Target, a bacterial CHP02436-containing protein: MNEQEFKDRTKKLALRVIRLVGKLPNNYIAEVIGKQLLRSATSVGANYRAACRGKSTADLIAKLGIVLEEADECLYWMEILIEAELVAAEKLKSLMSETNEIVAMIVASIKTLRTKTKPQPKI

Starting design, a 76-residue minibinder: SVDEEETPEERERFHRRFERRIYGFVKELLRQAVAKGALGDPTLLRVLAAFLKRRRLRRYALRAMELVAREVREAQ

Structure prediction before any mutation:
Amino acid sequence: MNEQEFKDRTKKLALRVIRLVGKLPNNYIAEVIGKQLLRSATSVGANYRAACRGKSTADLIAKLGIVLEEADECLYWMEILIEAELVAAEKLKSLMSETNEIVAMIVASIKTLRTKTKPQPKI
Amino acid sequence: SVDEEETPEERERFHRRFERRIYGFVKELLRQAVAKGALGDPTLLRVLAAFLKRRRLRRYALRAMELVAREVREAQ
Repeated sequence: MNEQEFKDRTKKLALRVIRLVGKLPNNYIAEVIGKQLLRSATSVGANYRAACRGKSTADLIAKLGIVLEEADECLYWMEILIEAELVAAEKLKSLMSETNEIVAMIVASIKTLRTKTKPQPKI
Repeated sequence: SVDEEETPEERERFHRRFERRIYGFVKELLRQAVAKGALGDPTLLRVLAAFLKRRRLRRYALRAMELVAREVREAQ
């Protein structure tokens, strides 16, 4: 999967979360959880774009680690919405599946980049 | 070598940052519930139960609950 395709998928994830948050029940609990989910979901794409502008392989790996953390956090907040009975599980199944795919691709990318990084000889 | 995986220490640092975020979240949630007179809300109880089910998060959720309970007792 190329860089532009992943930028598009992570932006679409953020837009889907924005739409989800706008449909949450009108209460303070849903509002506080929704803020957390929205922050993490929008940070996935923002940090990926920052990673794409990285100057070195080490910098790219570090920034992809941040993208991974934010994607995992999205899944966590979606689990809380289900366990709190604020959203039915079937309504989040597709969004969680896409988020899991994004996580898997980030993990694979980090592993690939680490096999390309060679240790430098010590003097 | 380039073949080595992340260390256990790196993995633990990620968990620690998330645990601190959970502590702050539980404090904010409870303070809003107090301000709204909604501590008996069943939805709040379900959210708290979700955190208490997770052993690594339970301690931080309980500390947040204890802090807010003290604040309520001391409030004017």

The site is mostly helical. The target offers nonpolar and aromatic side chains, including Tyr28, Ile29, Val32, Ile33, Tyr76, Trp77 and Ile80, alongside the acidic Glu69, Glu73, Glu79, Glu83 and Glu85. The starting binder meets them mainly with the first two of its three helices. Computation, not experiment, supplies every structure here and decides whether a substitution strengthens, weakens or maintains binding. Each design is built on and compared with the current lead, initially the starting design.

Q: What happens with tyrosine in place of the binder's Phe25 and histidine in place of Leu44? Phe25, in helix 1, rests against target Val32, Ile33, Gln36 and Trp77, while Leu44, in helix 2, grazes target Tyr28 and Ile29.

A: The predicted loss is large, and both are dropped. No reliable bound structure emerges. Polar groups may be poorly tolerated against this largely nonpolar surface, but neither substitution can be blamed alone.

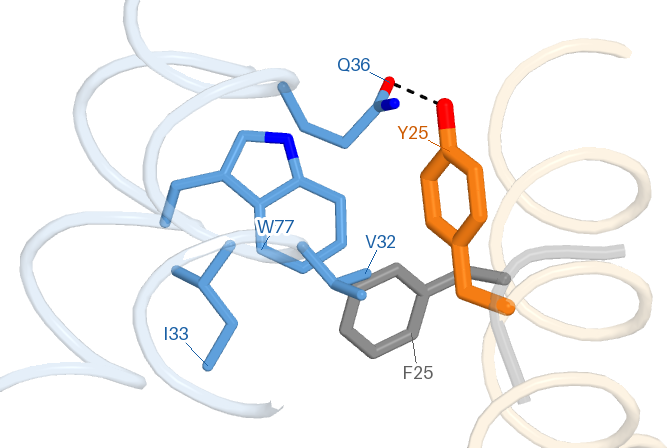
Tyrosine (orange) in place of Phe25 (gray), with target Val32, Ile33, Gln36 and Trp77 (blue). Only one of the repeated predictions is pictured each time, with dashes for its possible hydrogen bonds; the description keeps to bonds found in a majority of the models.

Q: Binder Arg46, in helix 2, lies against target Ala84 and Glu85, hydrogen-bonding to the former's backbone and forming a salt bridge with the latter. How does glutamate fare in its place?

A: It ranks worse, so arginine stays. The glutamate only brushes target Glu83 and Ala84, and binder Arg54 loses its salt bridge to Glu83. Repulsion from this acidic patch is a likely cause.

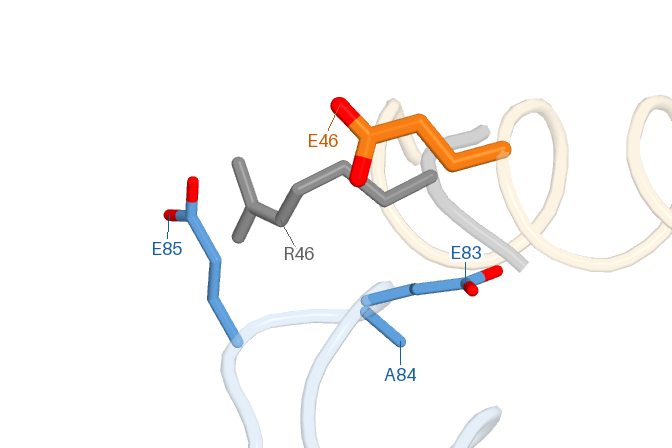
Glutamate in place of Arg46, with target Glu83, Ala84 and Glu85.

Q: What about valine in place of Ala33, a helix 1 residue touching target Tyr28?

A: Predicted affinity is about the same, and the current lead stands. Valine makes no lasting target contact, and binder Leu29 leaves target Ile29, suggesting that these contacts contribute little.

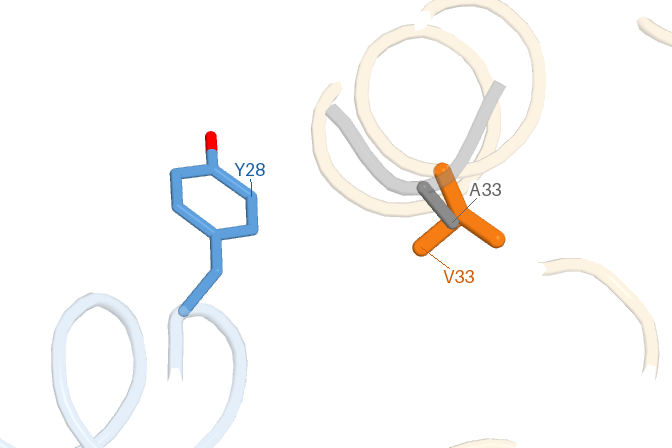
Valine in place of Ala33, with target Tyr28.

Q: Binder Phe14, in helix 1, leans on target Glu69. What does arginine do in its place?

A: It is predicted to be harmless but is not kept. Arginine also lies against Glu69 without forming a salt bridge, which may be why the opposite charge adds nothing.

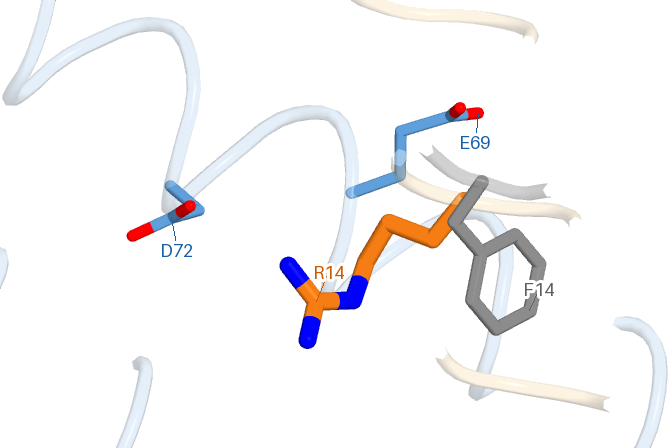
Arginine in place of Phe14, with target Glu69 and Asp72.

Q: In the binder's N-terminal loop, Glu5 has no stable target contact and Glu6 just reaches target Arg114. What follows from alanine in place of Glu5 and leucine in place of Glu6?

A: The pair brings a predicted gain, and this design becomes the current lead. Ala5 nestles against target Val107 and Ile110, its backbone hydrogen-bonding to Arg114, while Leu6 and binder Val2 meet target Leu68. Binder Glu4 gains a salt bridge to target Lys111, and binder Phe14 reaches target Asp72. Trading charges for nonpolar side chains probably lets the loop settle on a hydrophobic patch, though each substitution's share is unknown.

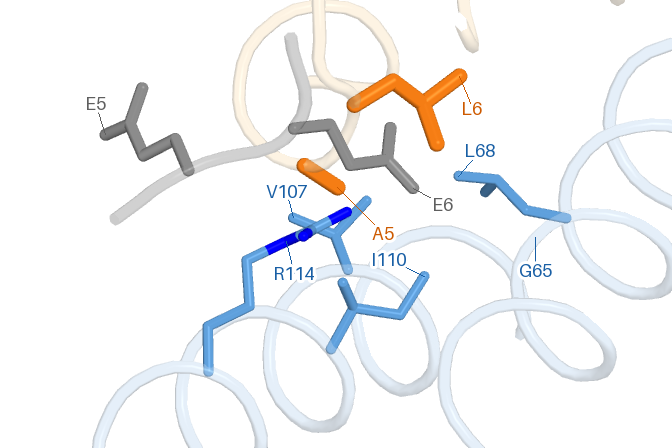
Alanine and leucine in place of Glu5 and Glu6, the old binder overlaid on the new pose, with target Leu68, Val107, Ile110 and Arg114.

Q: Does arginine in place of Lys36, which contacts target Tyr28 from helix 1, make a difference?

A: The design ranks about level, and lysine remains. Arginine keeps the contact, presumably because either long side chain can lie along the ring.

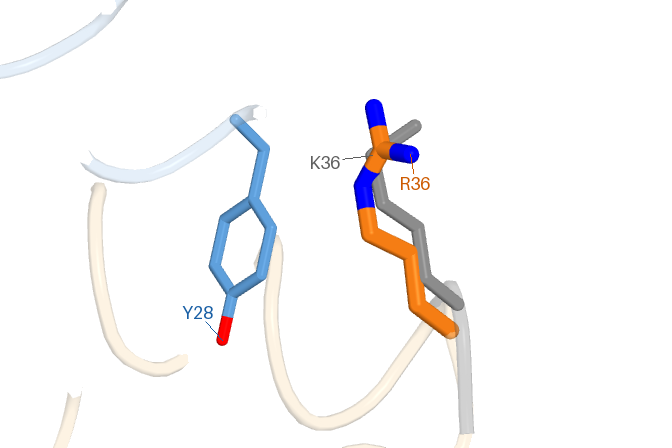
Arginine in place of Lys36, with target Tyr28.

Q: Binder Phe14 now touches target Glu69 and Asp72. How does methionine in its place compare?

A: Predicted affinity holds steady, and the current lead is unchanged. Methionine retains only the Glu69 contact, and binder Ala50 parts from target Glu83. An aromatic ring seems unnecessary here.

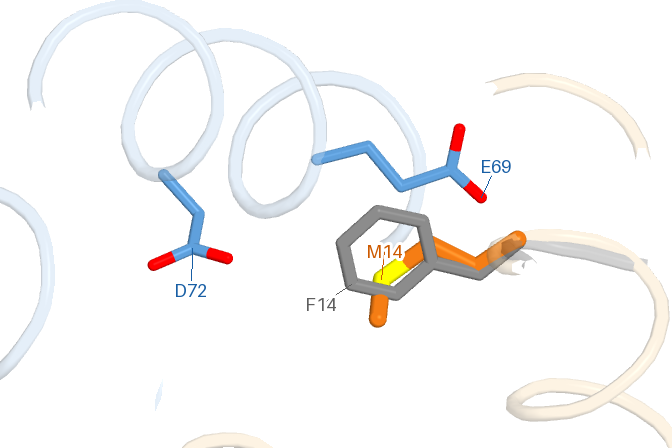
Methionine in place of Phe14, with target Glu69 and Asp72.

Q: What comes of glycine in place of Glu19, a helix 1 residue with no persistent target contact?

A: It is predicted to be helpful and is carried forward. Glycine makes no lasting contact either, although binder Phe51 regains a contact with target Trp77 seen in the starting design. Removing a negative charge may suit the acidic site, but glycine usually destabilizes helices, and the contacts offer no clear explanation.

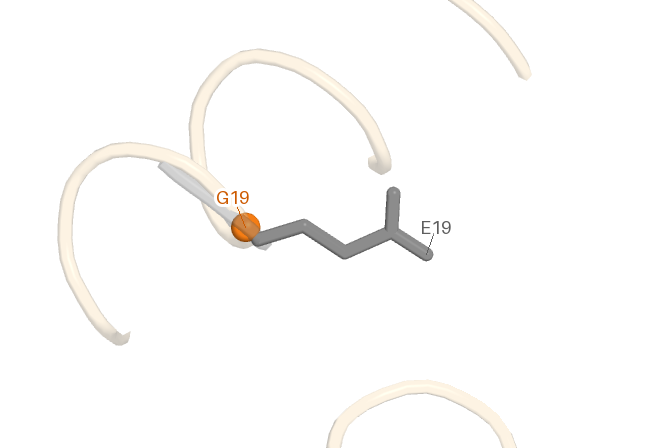
Glycine in place of Glu19, with no target residue near enough to show.

Q: Binder Arg46 still bonds to the backbone of target Ala84 and pairs with Glu85. What is the effect of leucine in its place?

A: The ranking hardly moves, and arginine is retained. Leucine sits against both residues without the hydrogen bond or salt bridge. Those bonds thus appear dispensable, and the earlier predicted loss with glutamate more likely reflects its negative charge.

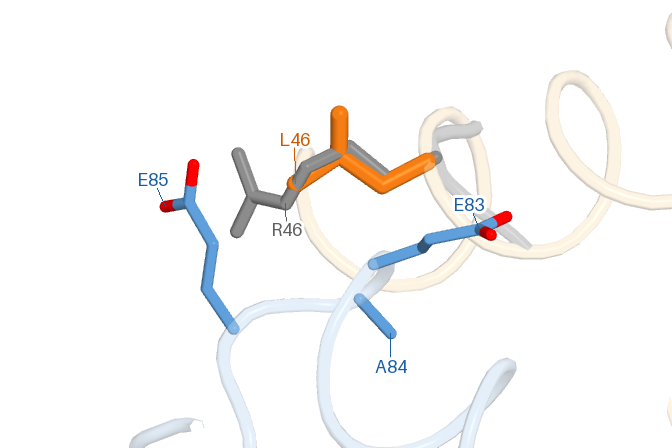
Leucine in place of Arg46, with target Glu83, Ala84 and Glu85.

Q: How does the binder fare with methionine in place of Ala5 and tryptophan in place of Glu10? Ala5 touches target Val107 and Ile110 and hydrogen-bonds to target Arg114, with which Glu10, in helix 1, forms a salt bridge.

A: Predicted affinity is lower, and neither is kept. Met5 contacts target Val107 and Lys111, while Trp10 lies on target Gly65, Leu68 and Glu69. The Ile110 contact and both links to Arg114 disappear, as does binder Glu4's salt bridge to Lys111. Added bulk at either position may displace the loop.

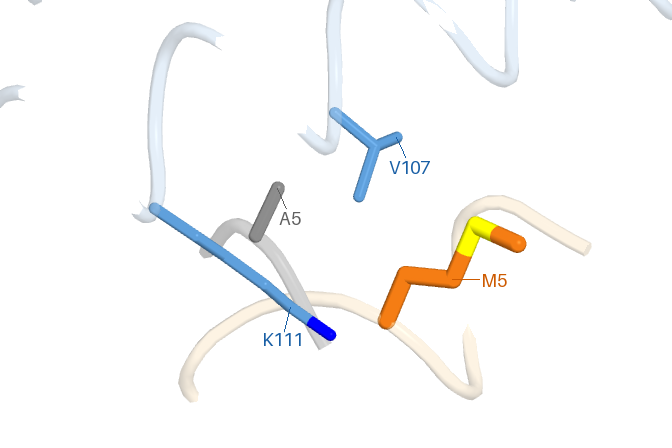
Methionine in place of Ala5, the old binder overlaid on the new pose, with target Val107 and Lys111.

Q: Binder Phe18, in helix 1, presses against target Glu73 and Tyr76. What if valine takes its place?

A: This is predicted to be harmful, so phenylalanine stays. Valine scarcely reaches Glu73 and misses Tyr76, probably being too short to fill the ring's space.

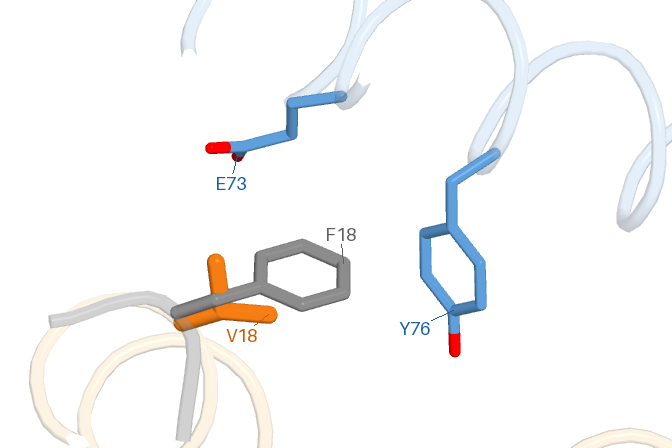
Valine in place of Phe18, with target Glu73 and Tyr76.

Q: How does isoleucine do in place of Leu44, which skims target Tyr28 and Ile29?

A: It is predicted to be neutral and is not adopted. Isoleucine fits more closely against both residues, but the extra packing apparently counts for little.

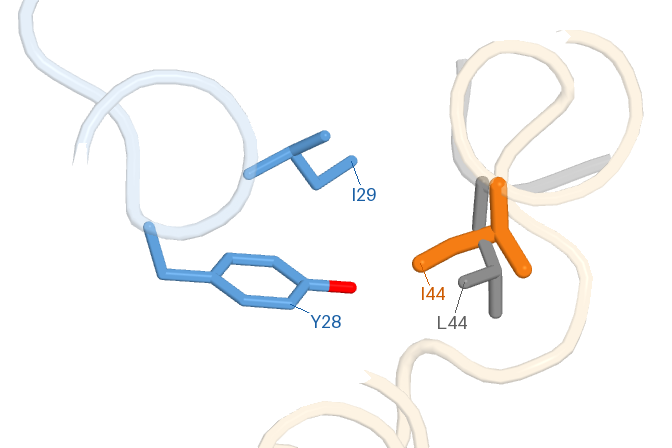
Isoleucine in place of Leu44, with target Tyr28 and Ile29.

Q: What of lysine in place of Arg59 and alanine in place of Glu74, two helix 3 positions without steady target contacts?

A: The design ranks alongside the current lead, which stays. Binder Ala38 picks up a contact with target Tyr28, but neither new side chain engages the target, a plausible reason for the lack of effect.

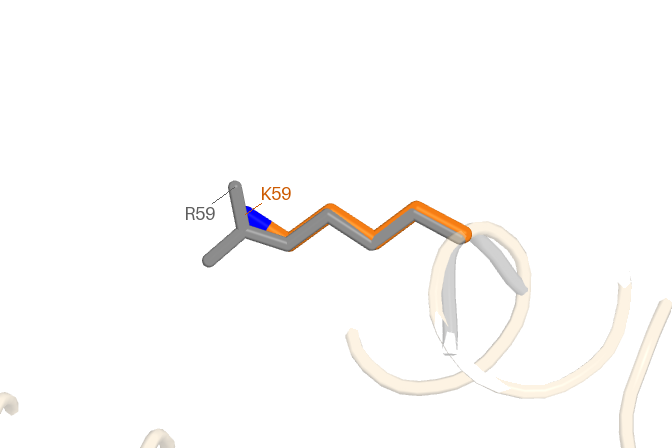
Lysine in place of Arg59, with no target residue close enough to draw.

Q: Binder Glu4 forms a salt bridge with target Lys111, and binder Phe14 touches target Glu69. What results from glutamine in place of Glu4 and tryptophan in place of Phe14?

A: There is no clear predicted gain or loss, and both are set aside. Gln4 rests against Lys111 and hydrogen-bonds to it, perhaps standing in for the salt bridge. Trp14 spreads across target Leu68, Glu69 and Asp72, with no net benefit to the pair.

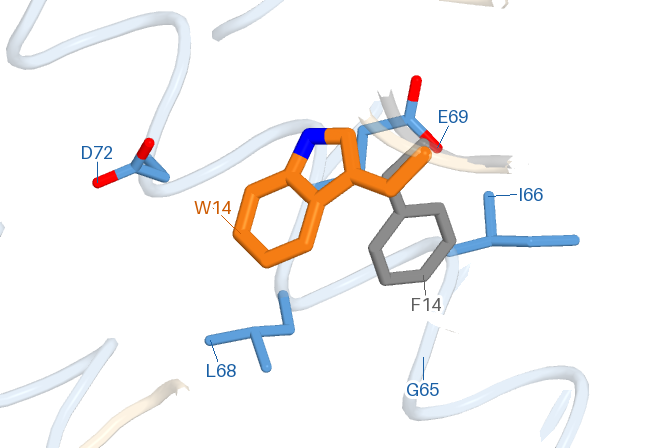
Tryptophan in place of Phe14, with target Leu68, Glu69 and Asp72.

Q: What happens with methionine in place of Glu10, the salt-bridge partner of target Arg114?

A: Predicted affinity is similar, and glutamate remains. Methionine lightly brushes target Ile61, Ala62 and Gly65. The salt bridge seems expendable, so its removal alone is unlikely to explain the result for Met5 with Trp10.

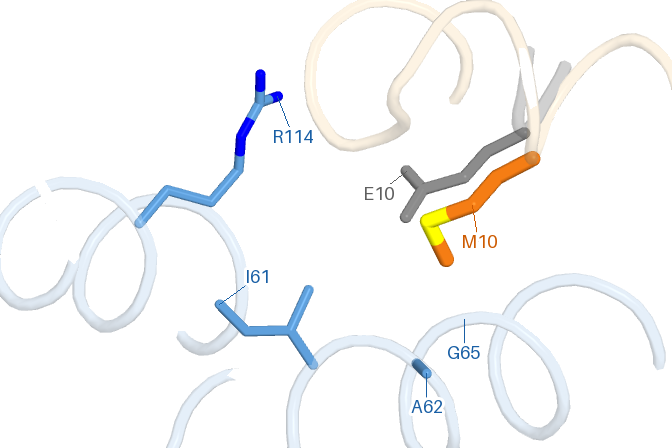
Methionine in place of Glu10, with target Ile61, Ala62, Gly65 and Arg114.

Q: Binder Phe51, in helix 2, presses against target Tyr76 and Trp77. What if valine takes its place?

A: The design ranks better and becomes the current lead. Valine only grazes target Tyr76 and Ile80. Binder Leu29 gains a contact with target Val32, while binder Phe25 leaves target Gln36 and binder Arg54 loses its salt bridge to target Glu83. A smaller side chain may let the helices seat differently, but the contacts alone do not account for the result.

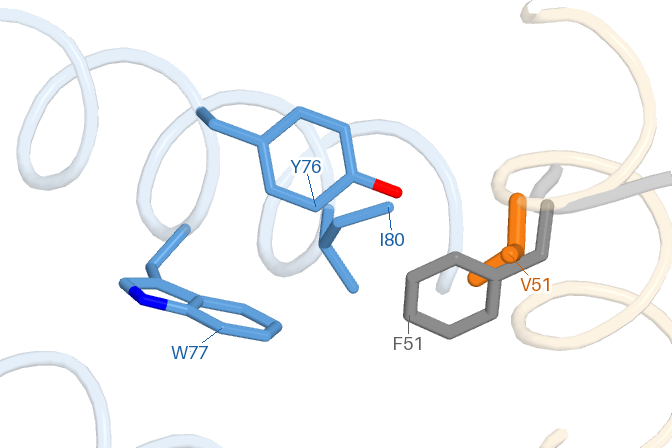
Valine in place of Phe51, with target Tyr76, Trp77 and Ile80.

Q: How do arginine in place of Phe14 and lysine in place of Arg46 fare together? Phe14 touches target Glu69, and Arg46 bonds to target Ala84 and Glu85.

A: They are predicted to be harmless but are not carried forward. Arg14 keeps the Glu69 contact and forms a salt bridge with target Asp72. Lys46 preserves the packing and the Glu85 salt bridge, without the backbone hydrogen bond. Both positions appear to accept varied side chains.

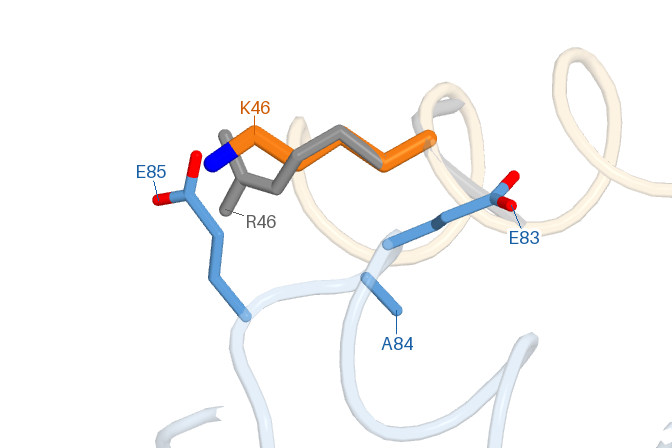
Lysine in place of Arg46, with target Glu83, Ala84 and Glu85.

Q: Binder Glu28, in helix 1, touches target Val32 and forms a salt bridge with target Lys35. How does threonine in its place compare?

A: It ranks about equally, leaving the current lead in place. Threonine keeps only the Val32 contact, suggesting that the salt bridge adds little.

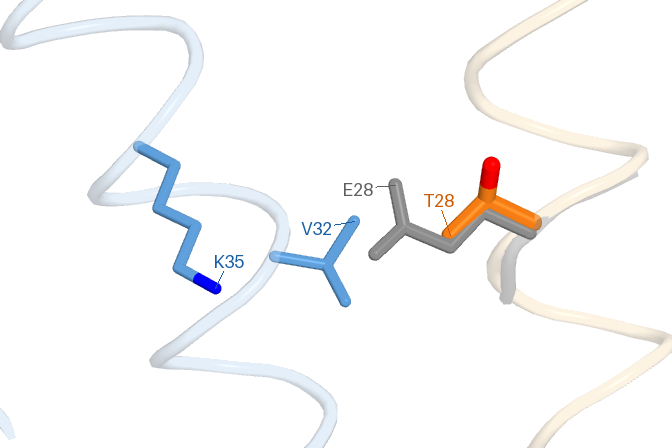
Threonine in place of Glu28, with target Val32 and Lys35.

The best design overall ranks far better than the start in predicted affinity. It carries alanine in place of Glu5, leucine in place of Glu6, glycine in place of Glu19 and valine in place of Phe51.

Its sequence: SVDEALTPEERERFHRRFGRRIYGFVKELLRQAVAKGALGDPTLLRVLAAVLKRRRLRRYALRAMELVAREVREAQ

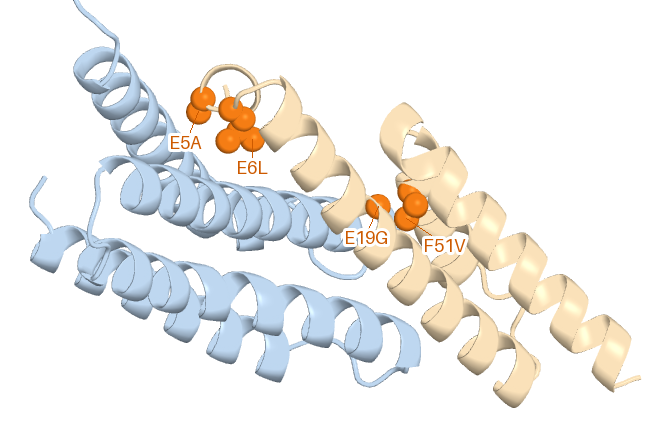
The final complex, with the target pale blue, the binder pale orange and side chains that differ from the start as orange spheres.

The predictions favor a binder whose first helix lays large nonpolar side chains across target Val32, Ile33, Tyr76 and Trp77. Binder Phe18, Ile22, Phe25 and Leu29 fill this role, with the most direct evidence for Phe18. They also favor a small residue at binder position 5 paired with a nonpolar one at 6, reaching target Leu68, Val107 and Ile110. Glycine at 19 and valine at 51 are preferred for less evident reasons.

Binder Arg17, Arg21, Arg46, Lys53 and Arg54 complement the target's glutamates, although position 46 also accepts leucine, position 14 is permissive, and the salt bridges from 10 and 28 appear optional. The predictions argue against a negative charge at 46, a short side chain at 18, added polarity at 25 and 44 together, and added bulk at 5 and 10 together.